# A minibinder against a PIN family toxin, mutation by mutation

Our target is a bacterial protein of the PIN family, the putative toxin component of a toxin-antitoxin system.

Here is its sequence: MKCYAVIDTNVLVSALLRWDSVPGQVVQQTYAHEIIPVFNDSILQEYEEVLSRKKFHFPTETVDFLISRLKSIGVNLAAVETLVGDFPDPKDVVFFEVAMEKNKTDETFLVTGNQKHFPQHPKVVTPAEMLRILDNL

And here is our starting design, a minibinder of 92 residues: SDEKEEFMKFLDNTIKVFVRFLWVMVKDELDAKGIKGITADELIELVIDRVKKNFEIFINNYKDEVNEEEKKILFKLFLKHVKIIFDWGLKK

Here is the predicted structure of the unmutated complex.
Amino acid sequence: MKCYAVIDTNVLVSALLRWDSVPGQVVQQTYAHEIIPVFNDSILQEYEEVLSRKKFHFPTETVDFLISRLKSIGVNLAAVETLVGDFPDPKDVVFFEVAMEKNKTDETFLVTGNQKHFPQHPKVVTPAEMLRILDNL
Amino acid sequence: SDEKEEFMKFLDNTIKVFVRFLWVMVKDELDAKGIKGITADELIELVIDRVKKNFEIFINNYKDEVNEEEKKILFKLFLKHVKIIFDWGLKK
């Protein structure tokens, strides 16, 4: 059974800051093909923008390779209509919407360390919860 | 100083991430060429020019923040992490 996940940008930041951390282990599961990352173009653009911020001082090549790898192994829901209207925080909504859209066809989680930014939902999980889910498959 | 020690810890971690991506590229090349039974030390010798080139790419991100003595230390650390990831990856 394949496991799909939309990965919150902050999980990627935490992984690059501490590769051996729980967020780092989640990202390493994409290398092991245990997690299939899911995104759209808006999410990928946010990954590039946030991970390239000077305050993090990540090597440019590391950021480029990570994004290229996610694109190579993951699923882009490119035809998904972007959110328009009066949403208070449309950035967070996109992550949830993409996860819920993919979940219609395949079991899909939204992995985030900041669950309070999202509706309470059984598919919105922390990195630690995601690893426990994988261990039970 | 505490700032320099924290910076070196940061660099140690970023090397770990960087060399993982180096392993992915090297593994793809080994698979394409059908090379089997190679040790980590033999593999490092086989791709040493790529290892050196990738270290220069890595360290260029920090060229204004490291001196020549620090660069020598970081190259040794880079090689250590390359051997660790190659040892691990070749056993899979």
């Amino acid at each position: 059974m394949k496991c799909y996940a939309v990965i919150d940008t902050n999980v990627l930041v935490s992984a690059l800051l501490r590769w051996d951390s729980v967020p780092g282990q989640v990202v390493q599961q994409t290398y092991a093909h245990e997690i299939i990352p899911v995104f759209n173009d808006s999410i990928l653009q946010e990954y590039e923008e946030v991970l390239s911020r000077k305050k993090f001082h990540f090597p440019t090549e590391t950021v480029d390779f990570l994004i290229s790898r996610l694109k190579s192994i993951g699923v882009n829901l490119a035809a998904v209509e972007t959110l328009v209207g009066d949403f208070p925080d449309p950035k967070d909504v996109v992550f949830f919407e993409v996860a819920m859209e993919k979940n219609k066809t395949d079991e899909t989680f939204l992995v985030t360390g900041n669950q309070k930014h999202f509706p309470q939902h059984p598919k919105v999980v922390t990195p630690a919860e995601m690893l426990r889910i994988l261990d039970n498959l | 100083s505490d700032e320099k020690e924290e910076f070196m810890k940061f660099l140690d971690n970023t090397i770990k991430v960087f060399v993982r991506f180096l392993w992915v590229m090297v593994k793809d090349e080994l698979d394409a060429k059908g090379i089997k039974g190679i040790t980590a030390d033999e593999l490092i010798e086989l791709v040493i020019d790529r290892v050196k080139k990738n270290f220069e790419i890595f360290i260029n991100n920090y060229k204004d923040e490291v001196n020549e003595e620090e660069k020598k230390i970081l190259f040794k650390l880079f090689l250590k992490h390359v051997k660790i990831i190659f040892d691990w990856g070749l056993k899979k």

Picture the site on the target in three parts. One runs from L16 and L17, at the end of a helix, into a loop carrying R18, W19 and D20. Another is the loop of H57, F58 and P59. The third is a helical surface that includes Q28, Y31, E61, T62, F65, L66 and R69. The binder meets them mainly with its first two helices.

All the structures and binding changes we discuss are computed, and none is measured in the lab. Each trial mutates the best design so far, which I call the parent sequence.

## The loops around target W19 and H57

Trial 1 is N13Y, in the binder's first helix. The asparagine hydrogen-bonds to the backbone of target L16, L17 and W19 and rests against R18. Checked in silico, the mutation looks like a major downgrade. The variant has no reliable modelled placement on the target, so we have no new contacts to read. My inference is that a tyrosine ring is too bulky for a spot so close to the target's backbone.

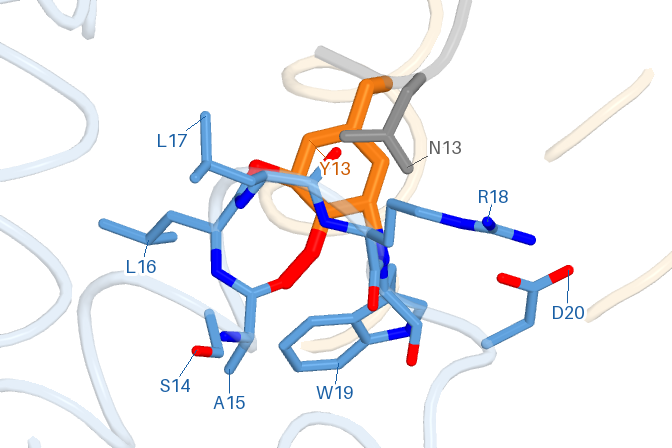
Binder mutation N13Y near target L16, L17, R18 and W19, with the old side chain in gray, the new one in orange and target residues in blue. The close-ups each come from a single predicted structure, whose polar contacts are dashed; the discussion ignores those that don't recur across predictions.

Trial 2 takes us to the second helix with Y62I. This tyrosine lies against target H57 and P59 and hydrogen-bonds to the H57 backbone. Engineered into the parent sequence, the mutation is predicted to loosen binding sharply, and the geometry of the complex becomes uncertain. Isoleucine is short, branched and nonpolar, so it presumably supplies neither the reach nor the hydrogen bond.

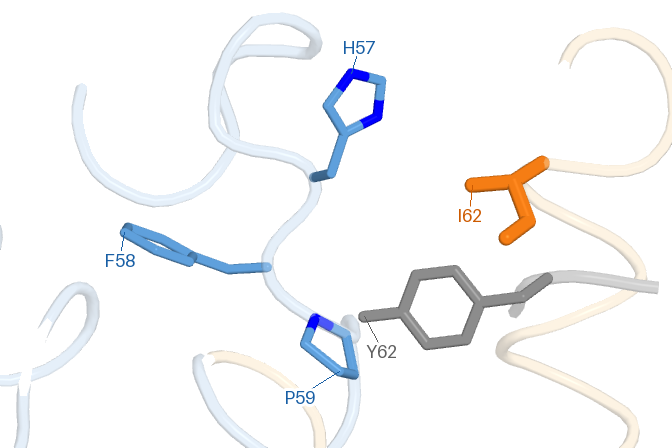
Binder mutation Y62I beside target H57, F58 and P59.

Trial 3, Y62H, replaces that same tyrosine against target H57 and P59 with a smaller, polar ring. The computed verdict is a binder likely far looser than the parent sequence, again with no dependable arrangement to inspect. Histidine can form hydrogen bonds, but it may fall short of the backbone that tyrosine reaches.

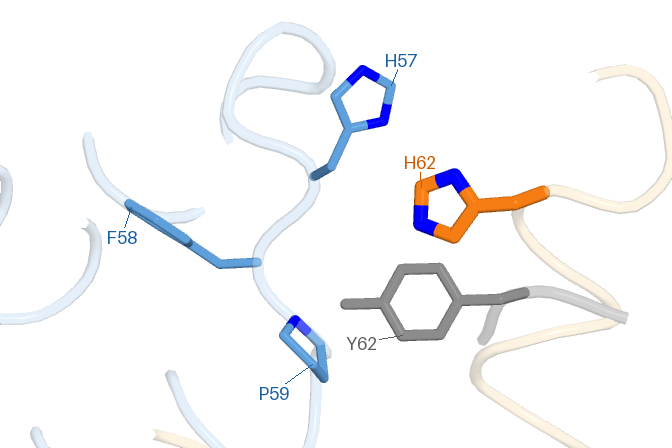
Binder mutation Y62H with the target loop of H57, F58 and P59.

Trial 4 is F10Y, which adds a hydroxyl to a first-helix ring that touches target H57 and F58. Given this mutation, predicted binding drops steeply. No trustworthy pose emerges, so contacts cannot tell us why. Perhaps the hydroxyl is hard to accommodate in this particular parent sequence.

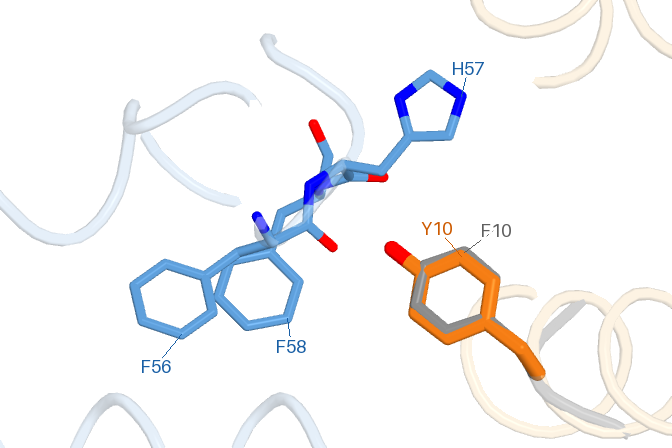
Binder mutation F10Y, laid onto the earlier design's pose, near target F56, H57 and F58.

## The helical surface and its neighboring loop

Trial 5 is F21E. The phenylalanine, on the binder's first helix, sits among target Y31, T62, F65 and L66. Checked in silico, this looks like a large upgrade, and F21E joins the parent sequence. The glutamate keeps contact with target T62 and F65 while leaving Y31 and L66, and binder F18 now settles against target P59. Why should a charge do better among such largely hydrophobic neighbors? Possibly the helix seats differently without that phenylalanine, although the contacts do not show that the charge itself helps.

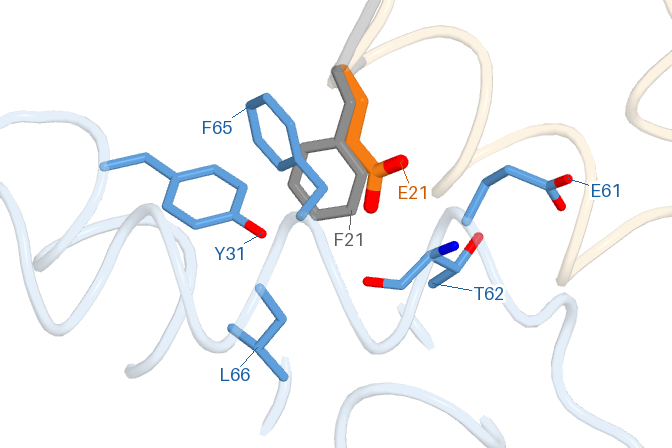
Binder mutation F21E among target Y31, T62, F65 and L66.

Trial 6 pairs Y62F with E65D. Binder Y62 bonds to the backbone of target H57 and touches P59, while binder E65, in a loop, touches and hydrogen-bonds to H57. Built into the parent sequence, the pair is predicted to weaken binding greatly, leaving the binder's position unresolved. Removing the hydroxyl and shortening the acid could each undo a bond to target H57, and we cannot divide the blame.

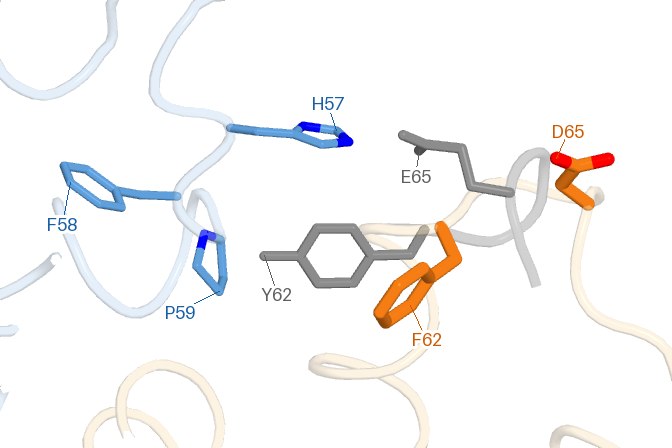
Binder mutations Y62F and E65D, overlaid on the earlier design's pose, with target H57, F58 and P59.

Trial 7 combines R20L and E65Y. In the current parent sequence, first-helix R20 lies along target W19 and Y31 and hydrogen-bonds to Q28, and binder E65 bonds to target H57. The prediction is a much looser binder. The leucine still touches target W19 and Y31, and the tyrosine still touches H57, but the hydrogen bonds from both positions are gone. Those losses or a poorer fit may be responsible, and neither mutation is tested alone.

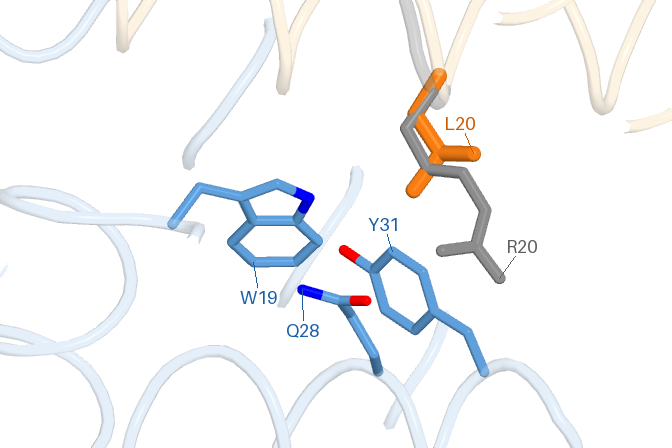
Binder mutation R20L near target W19, Q28 and Y31.

## Between target L16 and P59

Trial 8 is T14Q, at a first-helix threonine that touches target P59. With this mutation, predicted binding rises, and we carry T14Q forward. The glutamine keeps target P59, adds F58 and hydrogen-bonds to the backbone of L16. Its extra length seems to let one side chain bridge two parts of the site.

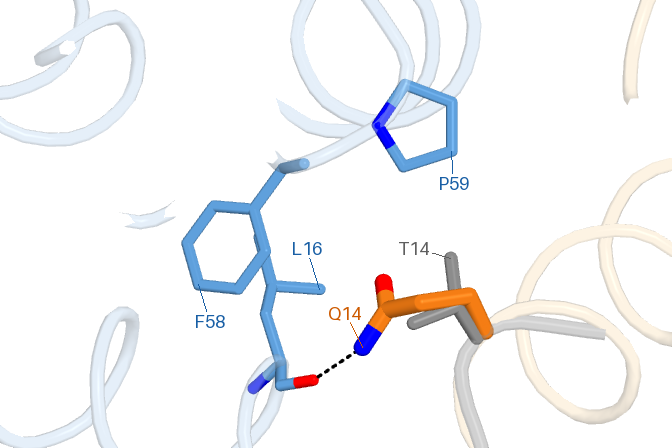
Binder mutation T14Q with target L16, F58 and P59.

Trial 9 moves one helical turn along, to V17M. The valine nestles against target L16, W19 and T62. In silico, this looks like a severe downgrade. Methionine touches the same residues, but look at its neighbors: binder N13 loses target R18, binder K16 loses its salt bridge to target D20, and binder R20 loses target W19. The longer side chain probably wedges the surfaces apart.

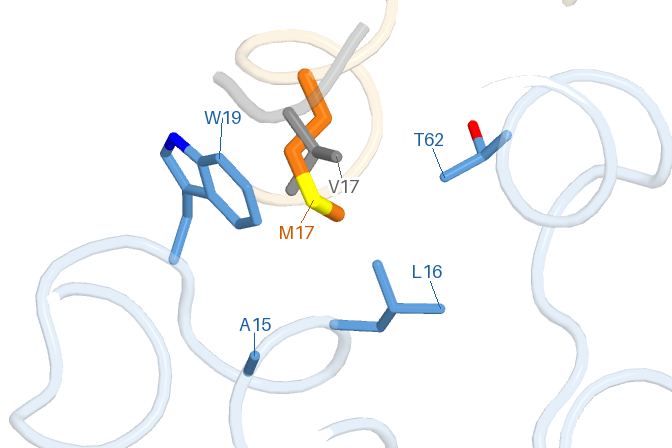
Binder mutation V17M beside target L16, W19 and T62.

Trial 10 brings together N13D and E65M. The asparagine bonds to the target backbone at L16, L17 and W19, and the glutamate to target H57. Introduced into the parent sequence, these mutations loosen modelled binding drastically, and no clear docking remains. Aspartate cannot donate hydrogen bonds as an amide does, and methionine lacks the carboxylate that engages H57. Either or both could explain the result.

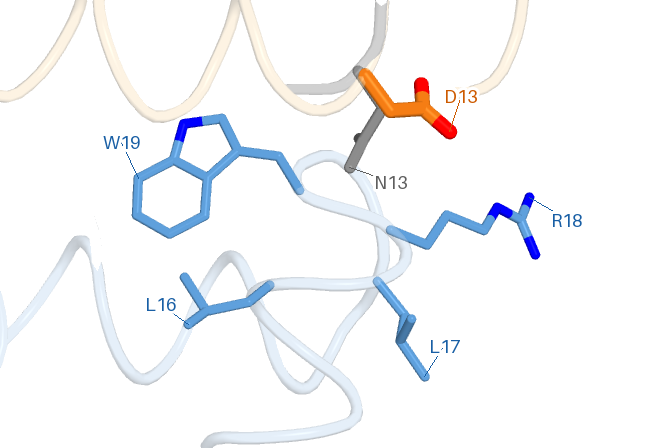
Binder mutation N13D, placed on the earlier design's pose, with target L16, L17, R18 and W19.

Trial 11 is N13Q, which lengthens that backbone-binding amide beside target R18 by one carbon. The computed outcome is a binder likely on par with the parent sequence, so N13 stays. Glutamine retains the contact with target R18 and the bond to the W19 backbone, but not the bonds to L16 and L17. Apparently a neutral amide can serve here without the whole network.

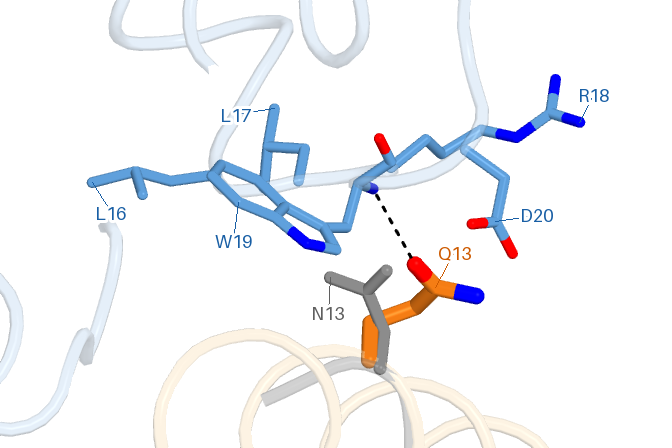
Binder mutation N13Q alongside target residues L16 through D20.

Trial 12, Y62M, puts a flexible chain in place of the tyrosine that rests on target H57 and P59. Predicted binding falls a long way, and the complex cannot be modelled with confidence. Like the other replacements we have seen here, methionine lacks a hydroxyl at the tip of a ring, which suggests that the bond to the target H57 backbone matters.

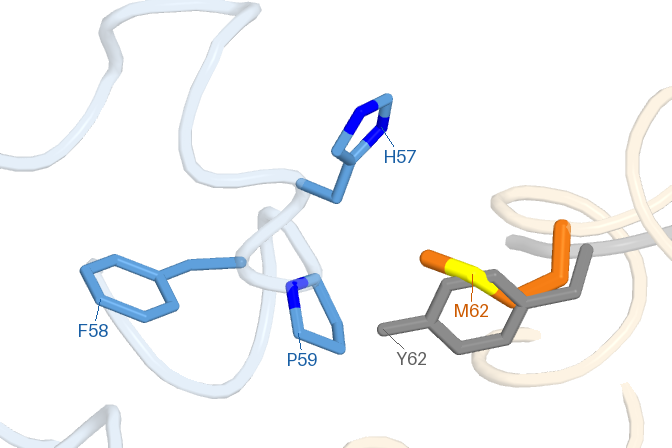
Binder mutation Y62M next to target H57, F58 and P59.

Trial 13 returns to F10Y, now in a parent sequence carrying F21E and T14Q, where the phenylalanine touches only target H57. Checked in silico, it looks like a wash, and we keep F10. The tyrosine hydrogen-bonds to the backbone of target F56 and H57, perhaps just repaying the cost of taking its hydroxyl out of water. Compare this with trial 4: the same mutation can fare very differently once other positions change.

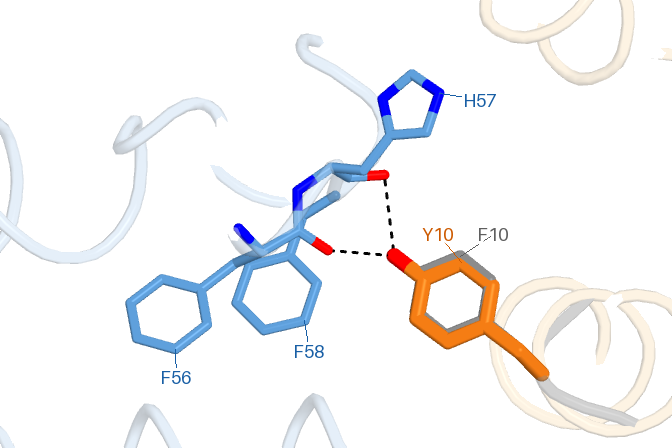
Binder mutation F10Y with target F56, H57 and F58.

## Around target Y31 and F65, and the rim of the site

Trial 14 is E21W, replacing the glutamate that lies against target T62 and F65. Engineered into the parent sequence, it is predicted to preserve binding, and E21 stays. Tryptophan touches only target F65. Meanwhile binder F18 leaves target P59, binder M25 leaves target F65, and binder D28 loses its salt bridge to target R69. These losses do not explain a level result, but the position evidently neither requires a charge nor excludes every aromatic ring.

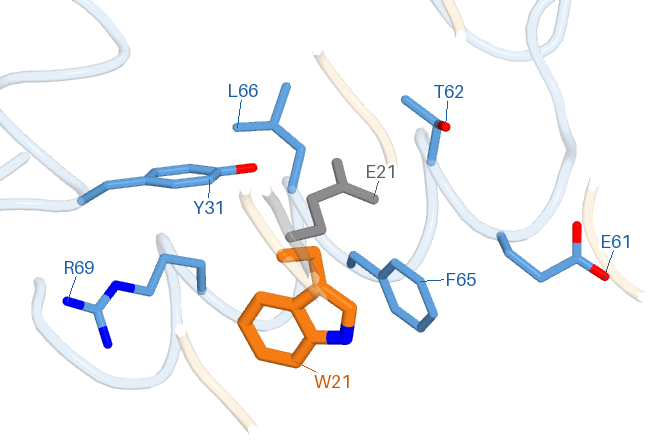
Binder mutation E21W near target Y31, T62, F65 and R69.

Trial 15 couples R20F with W88R. The arginine contacts target W19, Q28 and Y31, with a hydrogen bond to Q28, while the tryptophan, in the binder's third helix, has no consistent contact with the target. The prediction is a tighter binder, and both mutations enter the parent sequence. Binder F20 covers the same residues without the hydrogen bond, and binder R88 finds no lasting target partner. Target Y31 also gains packing from binder E21 and V24, plus a hydrogen bond from E21. A snugger fit around Y31 is a plausible reason, but we cannot credit either mutation alone.

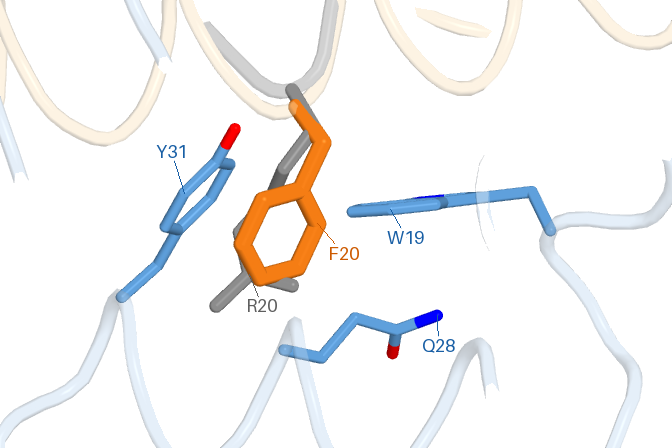
Binder mutation R20F beside target W19, Q28 and Y31.

Trial 16 is K92Y, at the binder's C-terminus, where the lysine makes no persistent contact with the target. Given this mutation, computed binding stays level, and the parent sequence is unchanged. The tyrosine does not engage the target steadily either, which is probably why the swap matters so little.

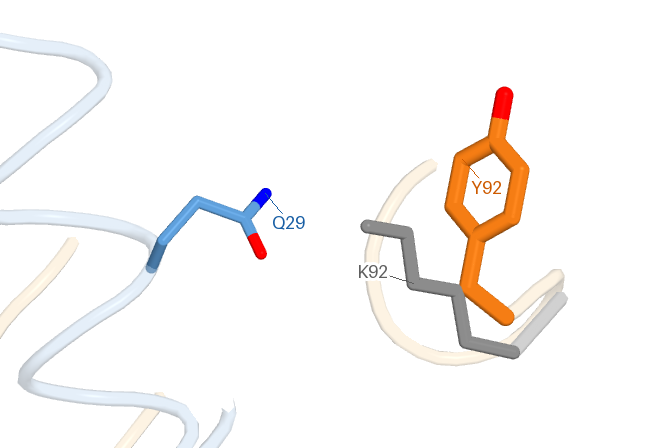
Binder mutation K92Y with target Q29.

Trial 17 combines K16N and F20H in the first helix. The lysine leans on target W19 and forms a salt bridge with D20, and the phenylalanine covers target W19, Q28 and Y31. Checked in silico, the pair looks like an even trade and is not carried forward. Binder N16 keeps target W19 and hydrogen-bonds to D20, while binder H20 keeps target W19 and Q28 but loses Y31. Together, a polar side chain and a flat ring seem to do much the same work as before.

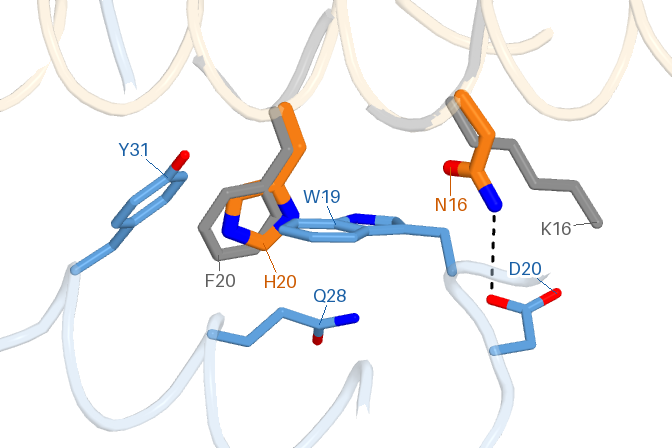
Binder mutations K16N and F20H near target W19, D20, Q28 and Y31.

## The whole interface

The best design overall carries F21E, T14Q, R20F and W88R. It is predicted to bind far better than the starting design, and its interface is modelled with confidence.

Here is its sequence: SDEKEEFMKFLDNQIKVFVFELWVMVKDELDAKGIKGITADELIELVIDRVKKNFEIFINNYKDEVNEEEKKILFKLFLKHVKIIFDRGLKK

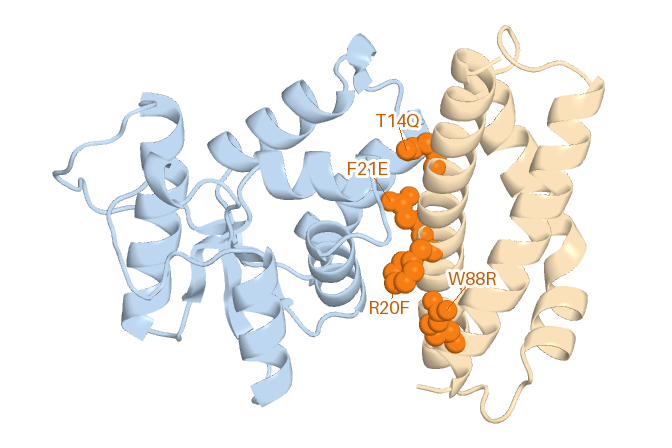
The whole final complex, with the target in pale blue, the binder in pale orange and the side chains that differ from the start as orange spheres.

So what does this target want from a binder? The predictions favor side chains that hydrogen-bond to its backbone: a neutral amide at binder position 13, glutamine at 14 and tyrosine at 62. Binder E65 is worth keeping beside target H57, although it changes only alongside other mutations. Binder I57, F58 and N61 complete the contact with target P59 through E61, but go untested.

Along the binder's first helix, the predictions favor compact valine over methionine at 17, and glutamate over phenylalanine at 21, where tryptophan does about as well as glutamate. Paired mutations suggest a flat ring at 20 against target W19, and a residue at 16 that can bond to target D20. Phenylalanine is the safer choice at 10, since tyrosine's effect depends on the rest of the sequence. Farther along, binder V24 and M25 cover target F65, and binder D28 pairs with target R69.

The changes to avoid, on these predictions, are a bulky ring at binder position 13, extra length at 17 and any of the tested replacements for the tyrosine at 62.